Fitting a nanobody to ThiS

A tryptophan stood out on the surface of ThiS, a bacterial sulfur carrier in thiamine biosynthesis. It lay on a strand, in a site that also included leucines and a loop rich in small hydrophobic residues.

The target, ThiS from Pseudomonadota: MRVIFKLYASLGQYLPAEAEDHQVALKVAEGTSPAQLLEQQGVPQAEVHLVLVNGVFIPPGQRNQPLTEGDELAVWPAVAGG

The starting nanobody: DVQLVESGGGLVQPGGSLRLSCAASGRTSSSLQMGWFRQAPGKEREFIGAIILEYDTTYYALSEKGRFTISRDNSKNTLYLQMNSLRPEDTAVYYCAASTEYSYLPEDYDYWGQGTLVTVSS

Predicted structure:
């Protein structure tokens, strides 16, 4: 399945080189969750604070629920960084 | 400092709609987010949703059922909360708040308005 992966603020450092405008389209296995995708992309858990799926905040305890085709996953750290 | 003033609260019948406004003034350039919270009598302050100012990104609490929409004025000095299909359980004091962090937690918001009361009752 395809998802749009977006990293903002200091997390932008973990985007692949082909990313544009804070985002990249990724092809992932069916049933991949936000937590799994972040791990696969090498984003440290300690730096993850806001996790949004299609504009809905996903609490830490619900980040193992699977994504669906065409979902937008957007992630911010706690602070803007420096 | 940032000053926030809510308006637009009042009495509305179940099924009705209401738009709340939050006028922001002062040193707003240091804020990363503006958000809406509400507090019913005897309950904890509840996050509704927020806008991340730099990216113009709105987002909502998971518990939100899609009845509320956050927007802001082109001037970027006024935040709105459009509330539709209101129910008696939406009765609360609604607060506008601003934060220098990306957070959904009330303790991470530095500036608060006075609140505006919304009562949903026949």
């Amino acid at each position: 399945m395809r998802v749009i992966f977006k990293l903002y603020a200091s997390l932008g450092q973990y985007l692949p080189a082909e990313a544009e405008d804070h985002q990249v389209a990724l092809k992932v296995a069916e049933g991949t969750s936000p937590a799994q995708l972040l791990e696969q992309q090498g984003v440290p858990q300690a730096e993850v604070h806001l996790v949004l799926v299609n504009g809905v905040f996903i609490p830490p305890g619900q980040r193992n629920q699977p994504l669906t085709e065409g979902d937008e996953l957007a992630v911010w750290p706690a602070v803007a960084g420096g | 400092d940032v000053q926030l003033v809510e308006s637009g609260g009042g009495l509305v019948q179940p099924g009705g709609s209401l738009r709340l406004s939050c006028a922001a003034s002062g040193r707003t350039s240091s804020s990363l987010q503006m958000g809406w919270f509400r507090q019913a009598p005897g309950k904890e302050r509840e996050f509704i949703g927020a806008i991340i100012l730099e990216y113009d990104t709105t987002y909502y609490a998971l518990s939100e059922k899609g009845r509320f929409t956050i927007s802001r004025d082109n001037s970027k000095n006024t935040l709105y909360l459009q509330m539709n299909s209101l129910r008696p359980e939406d009765t609360a004091v609604y607060y506008c708040a601003a934060s220098t962090e990306y957070s959904y937690l009330p303790e991470d918001y530095d500036y608060w308005g006075q609140g505006t009361l919304v009562t949903v009752s026949s």

Nothing was measured here, as all structures and outcomes came from computer prediction. Residues are numbered sequentially along each chain, not by an antibody scheme. Each mutant was made from the template, meaning the best design up to that point.

The L32F, Y59I, S103F mutant showed poorer predicted binding. In CDR2, Tyr59 had rested against the target's Leu50, Leu52, Gly55 and Phe57, whereas isoleucine reached only Leu52. In CDR1, Phe32 lost leucine's contact with target Ala80, while Phe103 in CDR3 merely grazed ThiS. Either loss could have contributed.

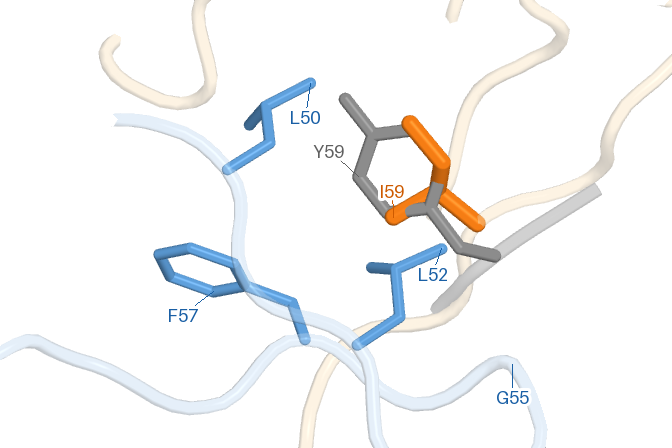
Y59I is shown with the old side chain in gray, the new one in orange, and target Leu50, Leu52, Gly55 and Phe57 in blue. Here and below, any dashes link polar atoms that lie close in one sampled model; only those that persist from model to model count as bonds in the text.

With Q33L and S103L, affinity was expected to stay about level, and the template was kept. Gln33 and Ser103 had only brushed the target, and neither leucine found a firm hold. Elsewhere, the binder's Thr57 and Leu62 slipped off target Trp76 and Pro59, respectively.

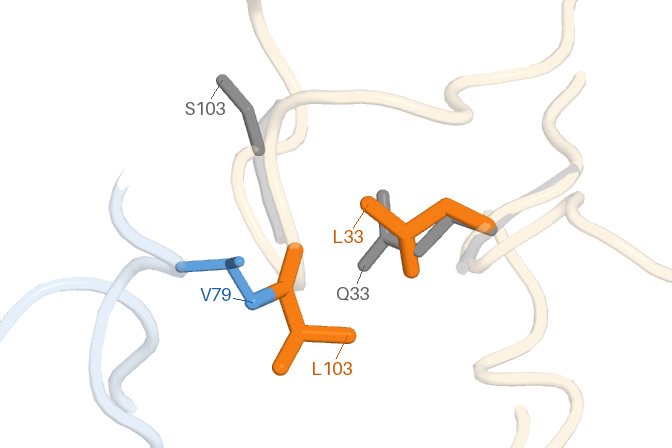
S103L and Q33L are shown with target Val79, the old binder overlaid on the new pose.

The Y104H mutant, set against the template, was a stronger binder in the model and replaced it. Both rings at this CDR3 position lay against the target's Phe57, so the contacts did not explain the gain. The smaller imidazole may simply have fitted more comfortably.

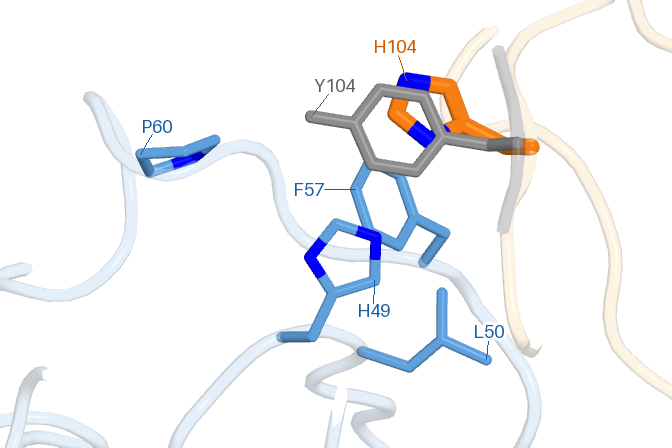
Y104H is shown with target His49, Leu50, Phe57 and Pro60.

The Y102K, S103T mutant showed far poorer computed binding. Tyr102 in CDR3 had nestled among the target's Ala9, Leu50 and the stretch from Trp76 to Ala80. Lysine retained Leu50, Trp76, Val79 and a hydrogen bond from its backbone to His49, but lost the rest, including a backbone pairing with Ala78. A flexible, charged chain probably filled this hydrophobic spot badly, though Thr103, which made no lasting contact, may have shared the blame.

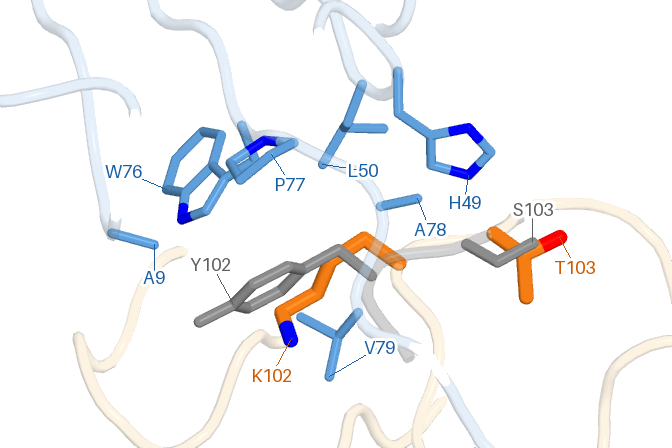
Y102K and S103T are shown with target Ala9, His49, Leu50 and Trp76 through Val79.

After I52V, predicted affinity stayed roughly put, and isoleucine was retained. Valine is a carbon shorter but still met the target's Trp76, suggesting that either branched side chain could serve at this CDR2 position.

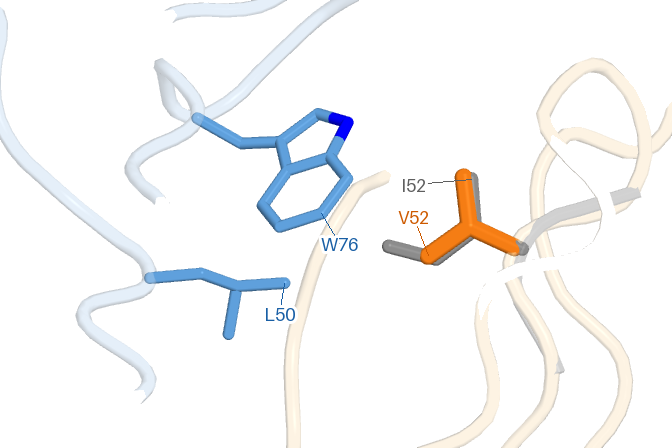
I52V is shown with target Leu50 and Trp76.

Compared with the template, Y55R was modelled as a weaker binder. Tyr55 in CDR2 had leaned on the target's Tyr8, His22 and Trp76 and hydrogen-bonded to the backbone of Ala9. Arginine kept Tyr8 and formed a salt bridge with Asp21 and a hydrogen bond to His22, but gave up Trp76 and Ala9. The new polar links, which must compete with water, apparently did not repay the loss of the ring.

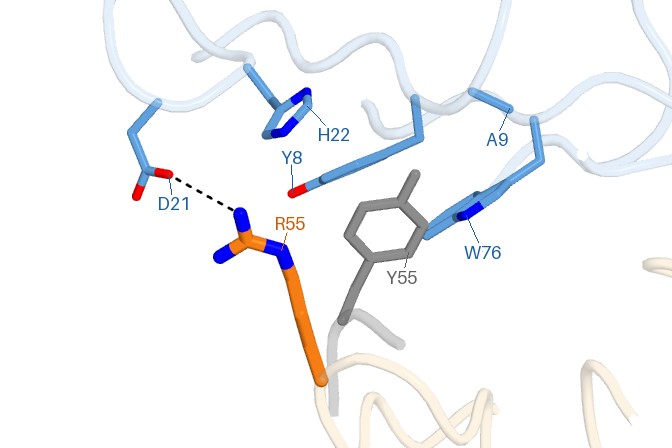
Y55R is shown with target Tyr8, Ala9, Asp21, His22 and Trp76.

The H104F mutant showed poorer binding in the prediction. Phenylalanine touched target Phe57 just as histidine had, although the binder's Tyr59 lost its contact with target Gly55. Histidine had now outperformed both larger rings, hinting that extra hydrophobic bulk was unhelpful here.

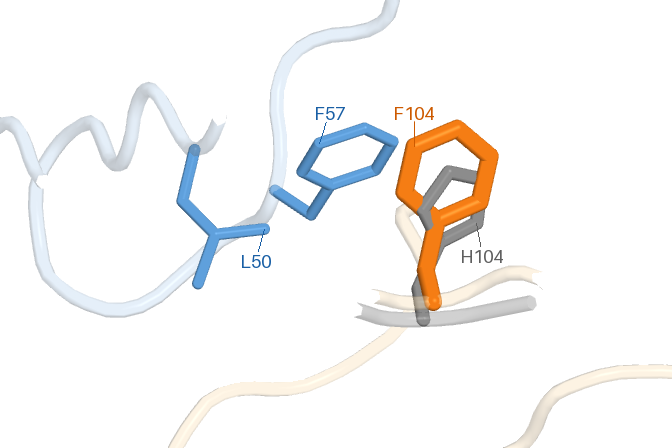
H104F is shown with target Leu50 and Phe57.

With S29F, T57I and E101F, affinity was predicted to increase, and all three entered the template. In CDR2, Ile57 kept threonine's contact with target Trp76 and added Tyr8. In CDR3, Phe101 settled onto target Val79, which glutamate had only skimmed. Phe29 in CDR1, like the serine before it, had no stable partner. Better hydrophobic coverage was a plausible cause, but no single mutation could be credited.

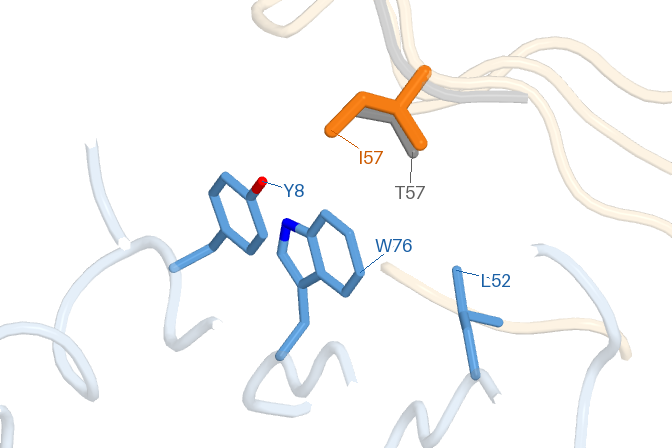
T57I is shown with target Tyr8, Leu52 and Trp76.

The Y55M, T100K, F101W mutant was a weaker predicted binder than this new template. Met55 held on to target Tyr8 but lost Trp76 and the hydrogen bond to Ala9, much as arginine had. Lys100 stayed at the fringe, like threonine. Trp101 reached target Ala78 as well as Val79, while the binder's Tyr102 lost target Pro77. The wider reach at 101 seemed not to offset the losses.

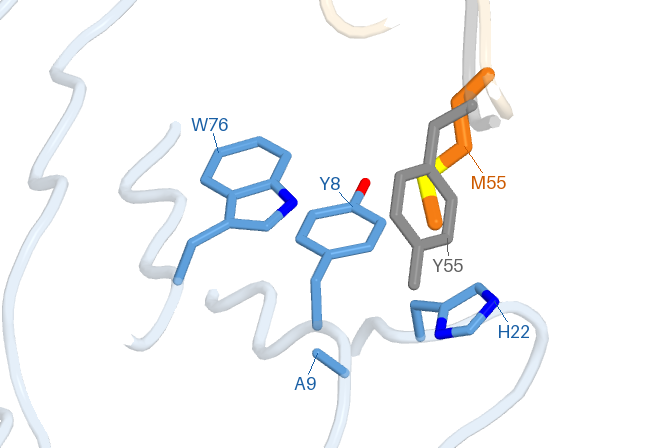
Y55M is shown with target Tyr8, Ala9, His22 and Trp76.

The S31L, L105A mutant showed better modelled binding and became the template. Neither position 31 in CDR1 nor position 105 in CDR3 engaged ThiS consistently, before or after. The contacts left this gain unexplained, although an effect on loop shape was conceivable.

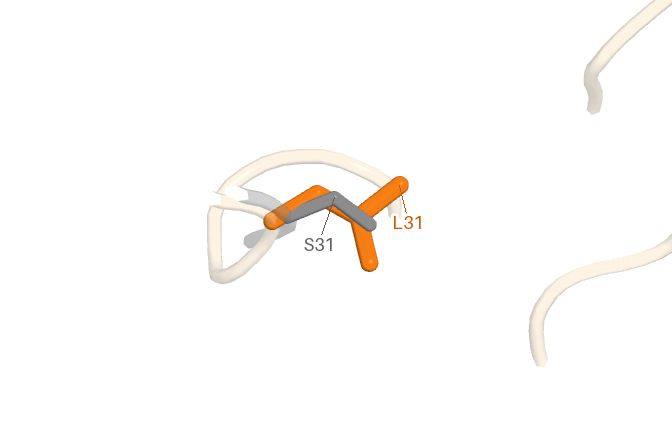
S31L is shown with no target residue near enough to draw.

Given Y59S and H104F, affinity was expected to fall sharply. Ser59 still touched target Leu52 and made hydrogen bonds to the backbone of Gly55 and Phe57, but tyrosine's broad packing was gone. Phe104 added target Leu50 to its Phe57 contact. H104F had already been unfavorable alone, and removing the ring at 59 probably deepened the drop.

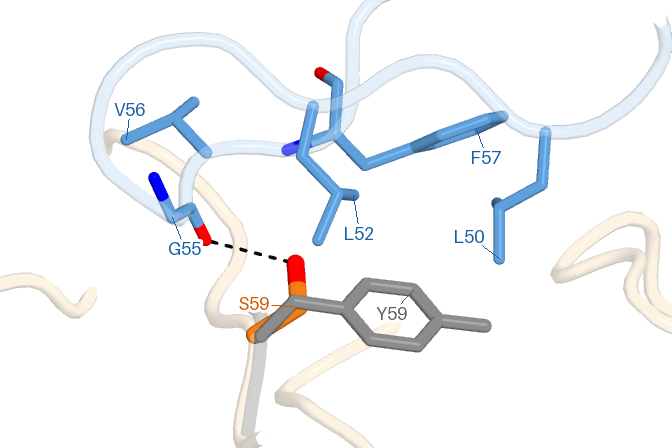
Y59S is shown with target Leu50, Leu52, Gly55, Val56 and Phe57.

Set against the template, the Y102F, S103G mutant was a far weaker binder in the model. Phe102 kept the backbone pairing with target Ala78 but lost Ala9, Leu50 and Pro77, and the binder's Tyr55 let go of target Trp76 and Ala9. Gly103 remained as peripheral as serine. The missing hydroxyl may have mattered, or glycine may have loosened CDR3; this pair could not separate the two.

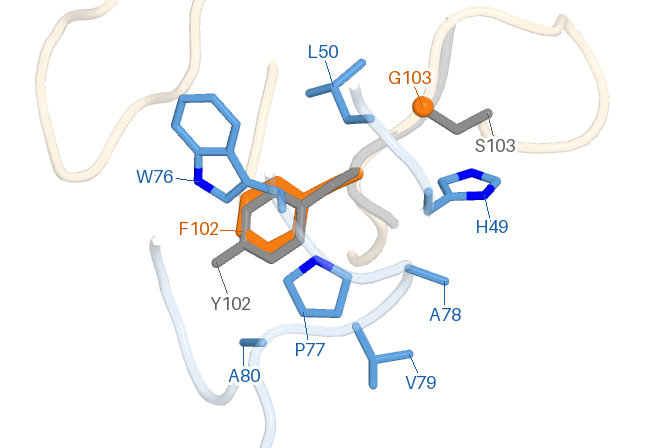
Y102F and S103G are shown with target His49, Leu50 and Trp76 through Ala80.

The I57T, T58S mutant showed poorer predicted binding. Back at threonine, position 57 lost target Tyr8 and scarcely reached Trp76, while position 58 only brushed target Gly55 either way. This supported, without isolating it, the idea that nonpolar isoleucine suited those aromatic rings.

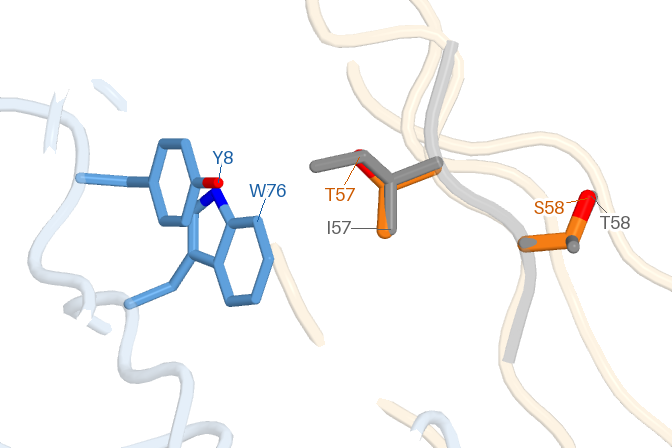
I57T and T58S are shown with target Tyr8 and Trp76.

With Y102A alone, computed affinity decreased steeply. Of all tyrosine's target partners, alanine kept only Trp76. The effect spread, as the binder's Leu32 lost target Val79 and Ala80 and its Tyr55 lost the bond to target Ala9. A new hydrogen bond from binder Ser103 to target His49 did not rescue it. Tyr102 appeared both to fill the site and to steady the other loops.

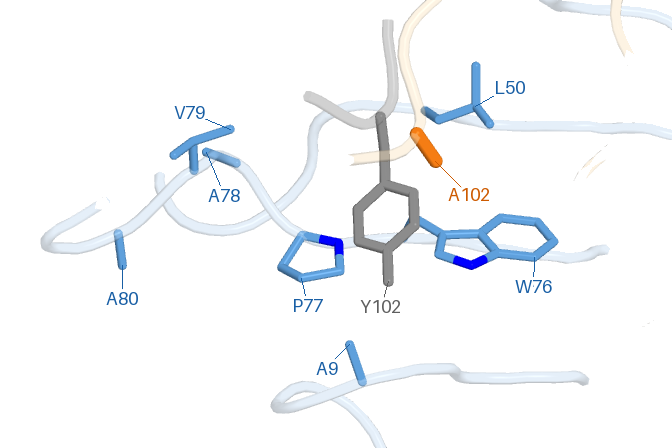
Y102A is shown with target Ala9, Leu50 and Trp76 through Ala80.

The Y55N, Y59L, H104Y mutant was predicted to be a much weaker binder than the template. Asn55 retained just a glancing contact with target Tyr8. Leu59 covered the target's Leu50 and Leu52 but missed Gly55 and Phe57, suggesting that hydrophobicity without a ring's reach was insufficient. Tyr104 still met target Phe57 but reversed an earlier gain, so each mutation may have cost something.

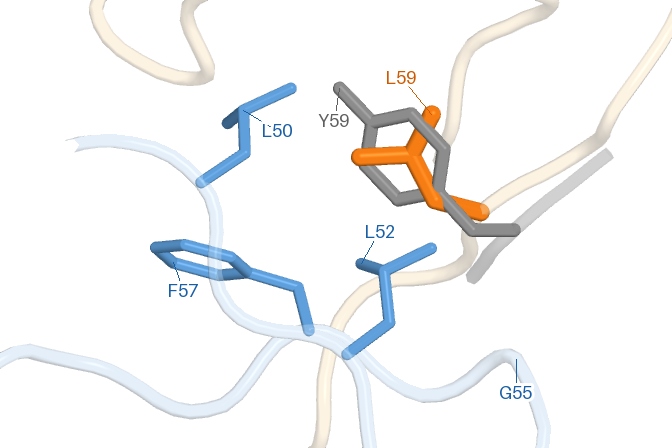
Y59L is shown with target Leu50, Leu52, Gly55 and Phe57.

The I57R, Y59I, S103H mutant showed far poorer modelled binding. It put a charge where Ile57 had met target Tyr8 and Trp76, removed the ring at 59 and enlarged the marginal Ser103. The binder could not be placed reliably, so no new contacts could be trusted to explain the result.

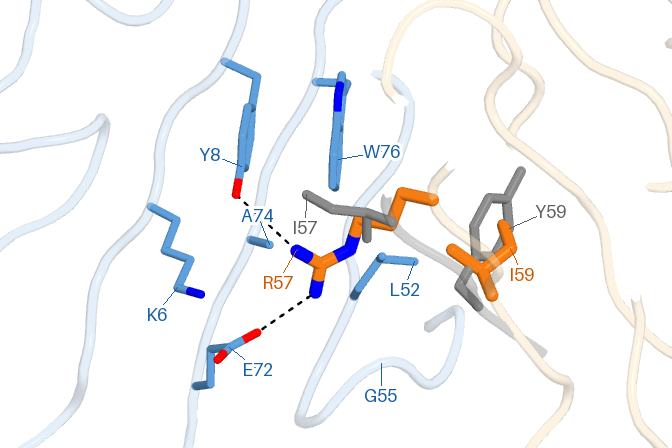
Y59I and I57R are shown with target residues including Tyr8, Leu52, Gly55 and Trp76.

With L32A, F101E and H104Y, affinity was expected to decrease. Ala32 was too short to keep leucine's hold on target Val79 and Ala80, and Glu101 traded packing against Val79 for a hydrogen bond to the backbone of Ala80. Tyr104 touched target Leu50 as well as Phe57. Uncovering the hydrophobic loop and giving up histidine were both plausible costs.

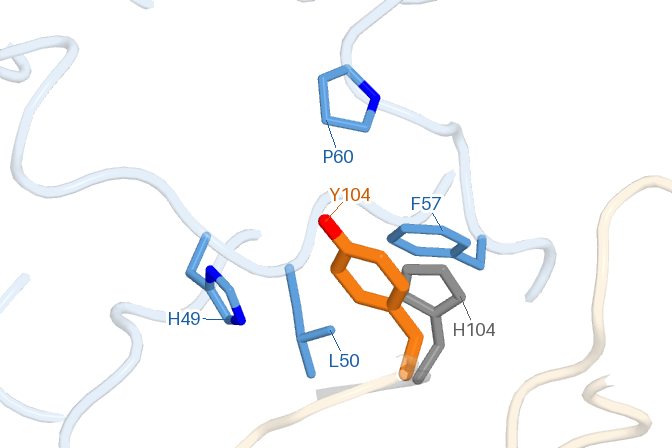
H104Y is shown with target His49, Leu50, Phe57 and Pro60.

The best design overall carried S29F, S31L, T57I, E101F, Y104H and L105A. It was predicted to bind far better than the starting nanobody, with a confidently modelled interface.

Its sequence: DVQLVESGGGLVQPGGSLRLSCAASGRTFSLLQMGWFRQAPGKEREFIGAIILEYDITYYALSEKGRFTISRDNSKNTLYLQMNSLRPEDTAVYYCAASTFYSHAPEDYDYWGQGTLVTVSS

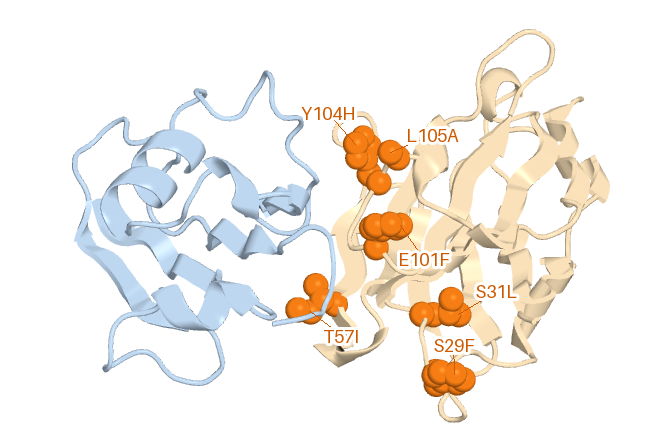
The final complex is shown with ThiS in pale blue, the binder in pale orange and the side chains changed from the start as orange spheres.

Against ThiS, the predictions favored a binder built around three tyrosines. Tyr102 spanned the target's Leu50 and Trp76 through Ala80, Tyr55 joined target Tyr8 and Trp76 while bonding to the Ala9 backbone, and Tyr59 covered the patch from target Leu50 to Phe57. Every mutant that replaced one fared worse, although Tyr59 was never changed alone. Beside it, the binder's Tyr60 paired backbone to backbone with target Gly55 and Phe57, and was never varied.

Around that core, the favored designs had isoleucine or valine at 52 and isoleucine at 57 against target Trp76, leucine at 32 and phenylalanine at 101 against target Val79, and histidine in preference to a larger ring at 104. The predictions argued against shrinking the tyrosines, putting charges in their place, or trading broad hydrophobic packing for a new hydrogen bond or salt bridge.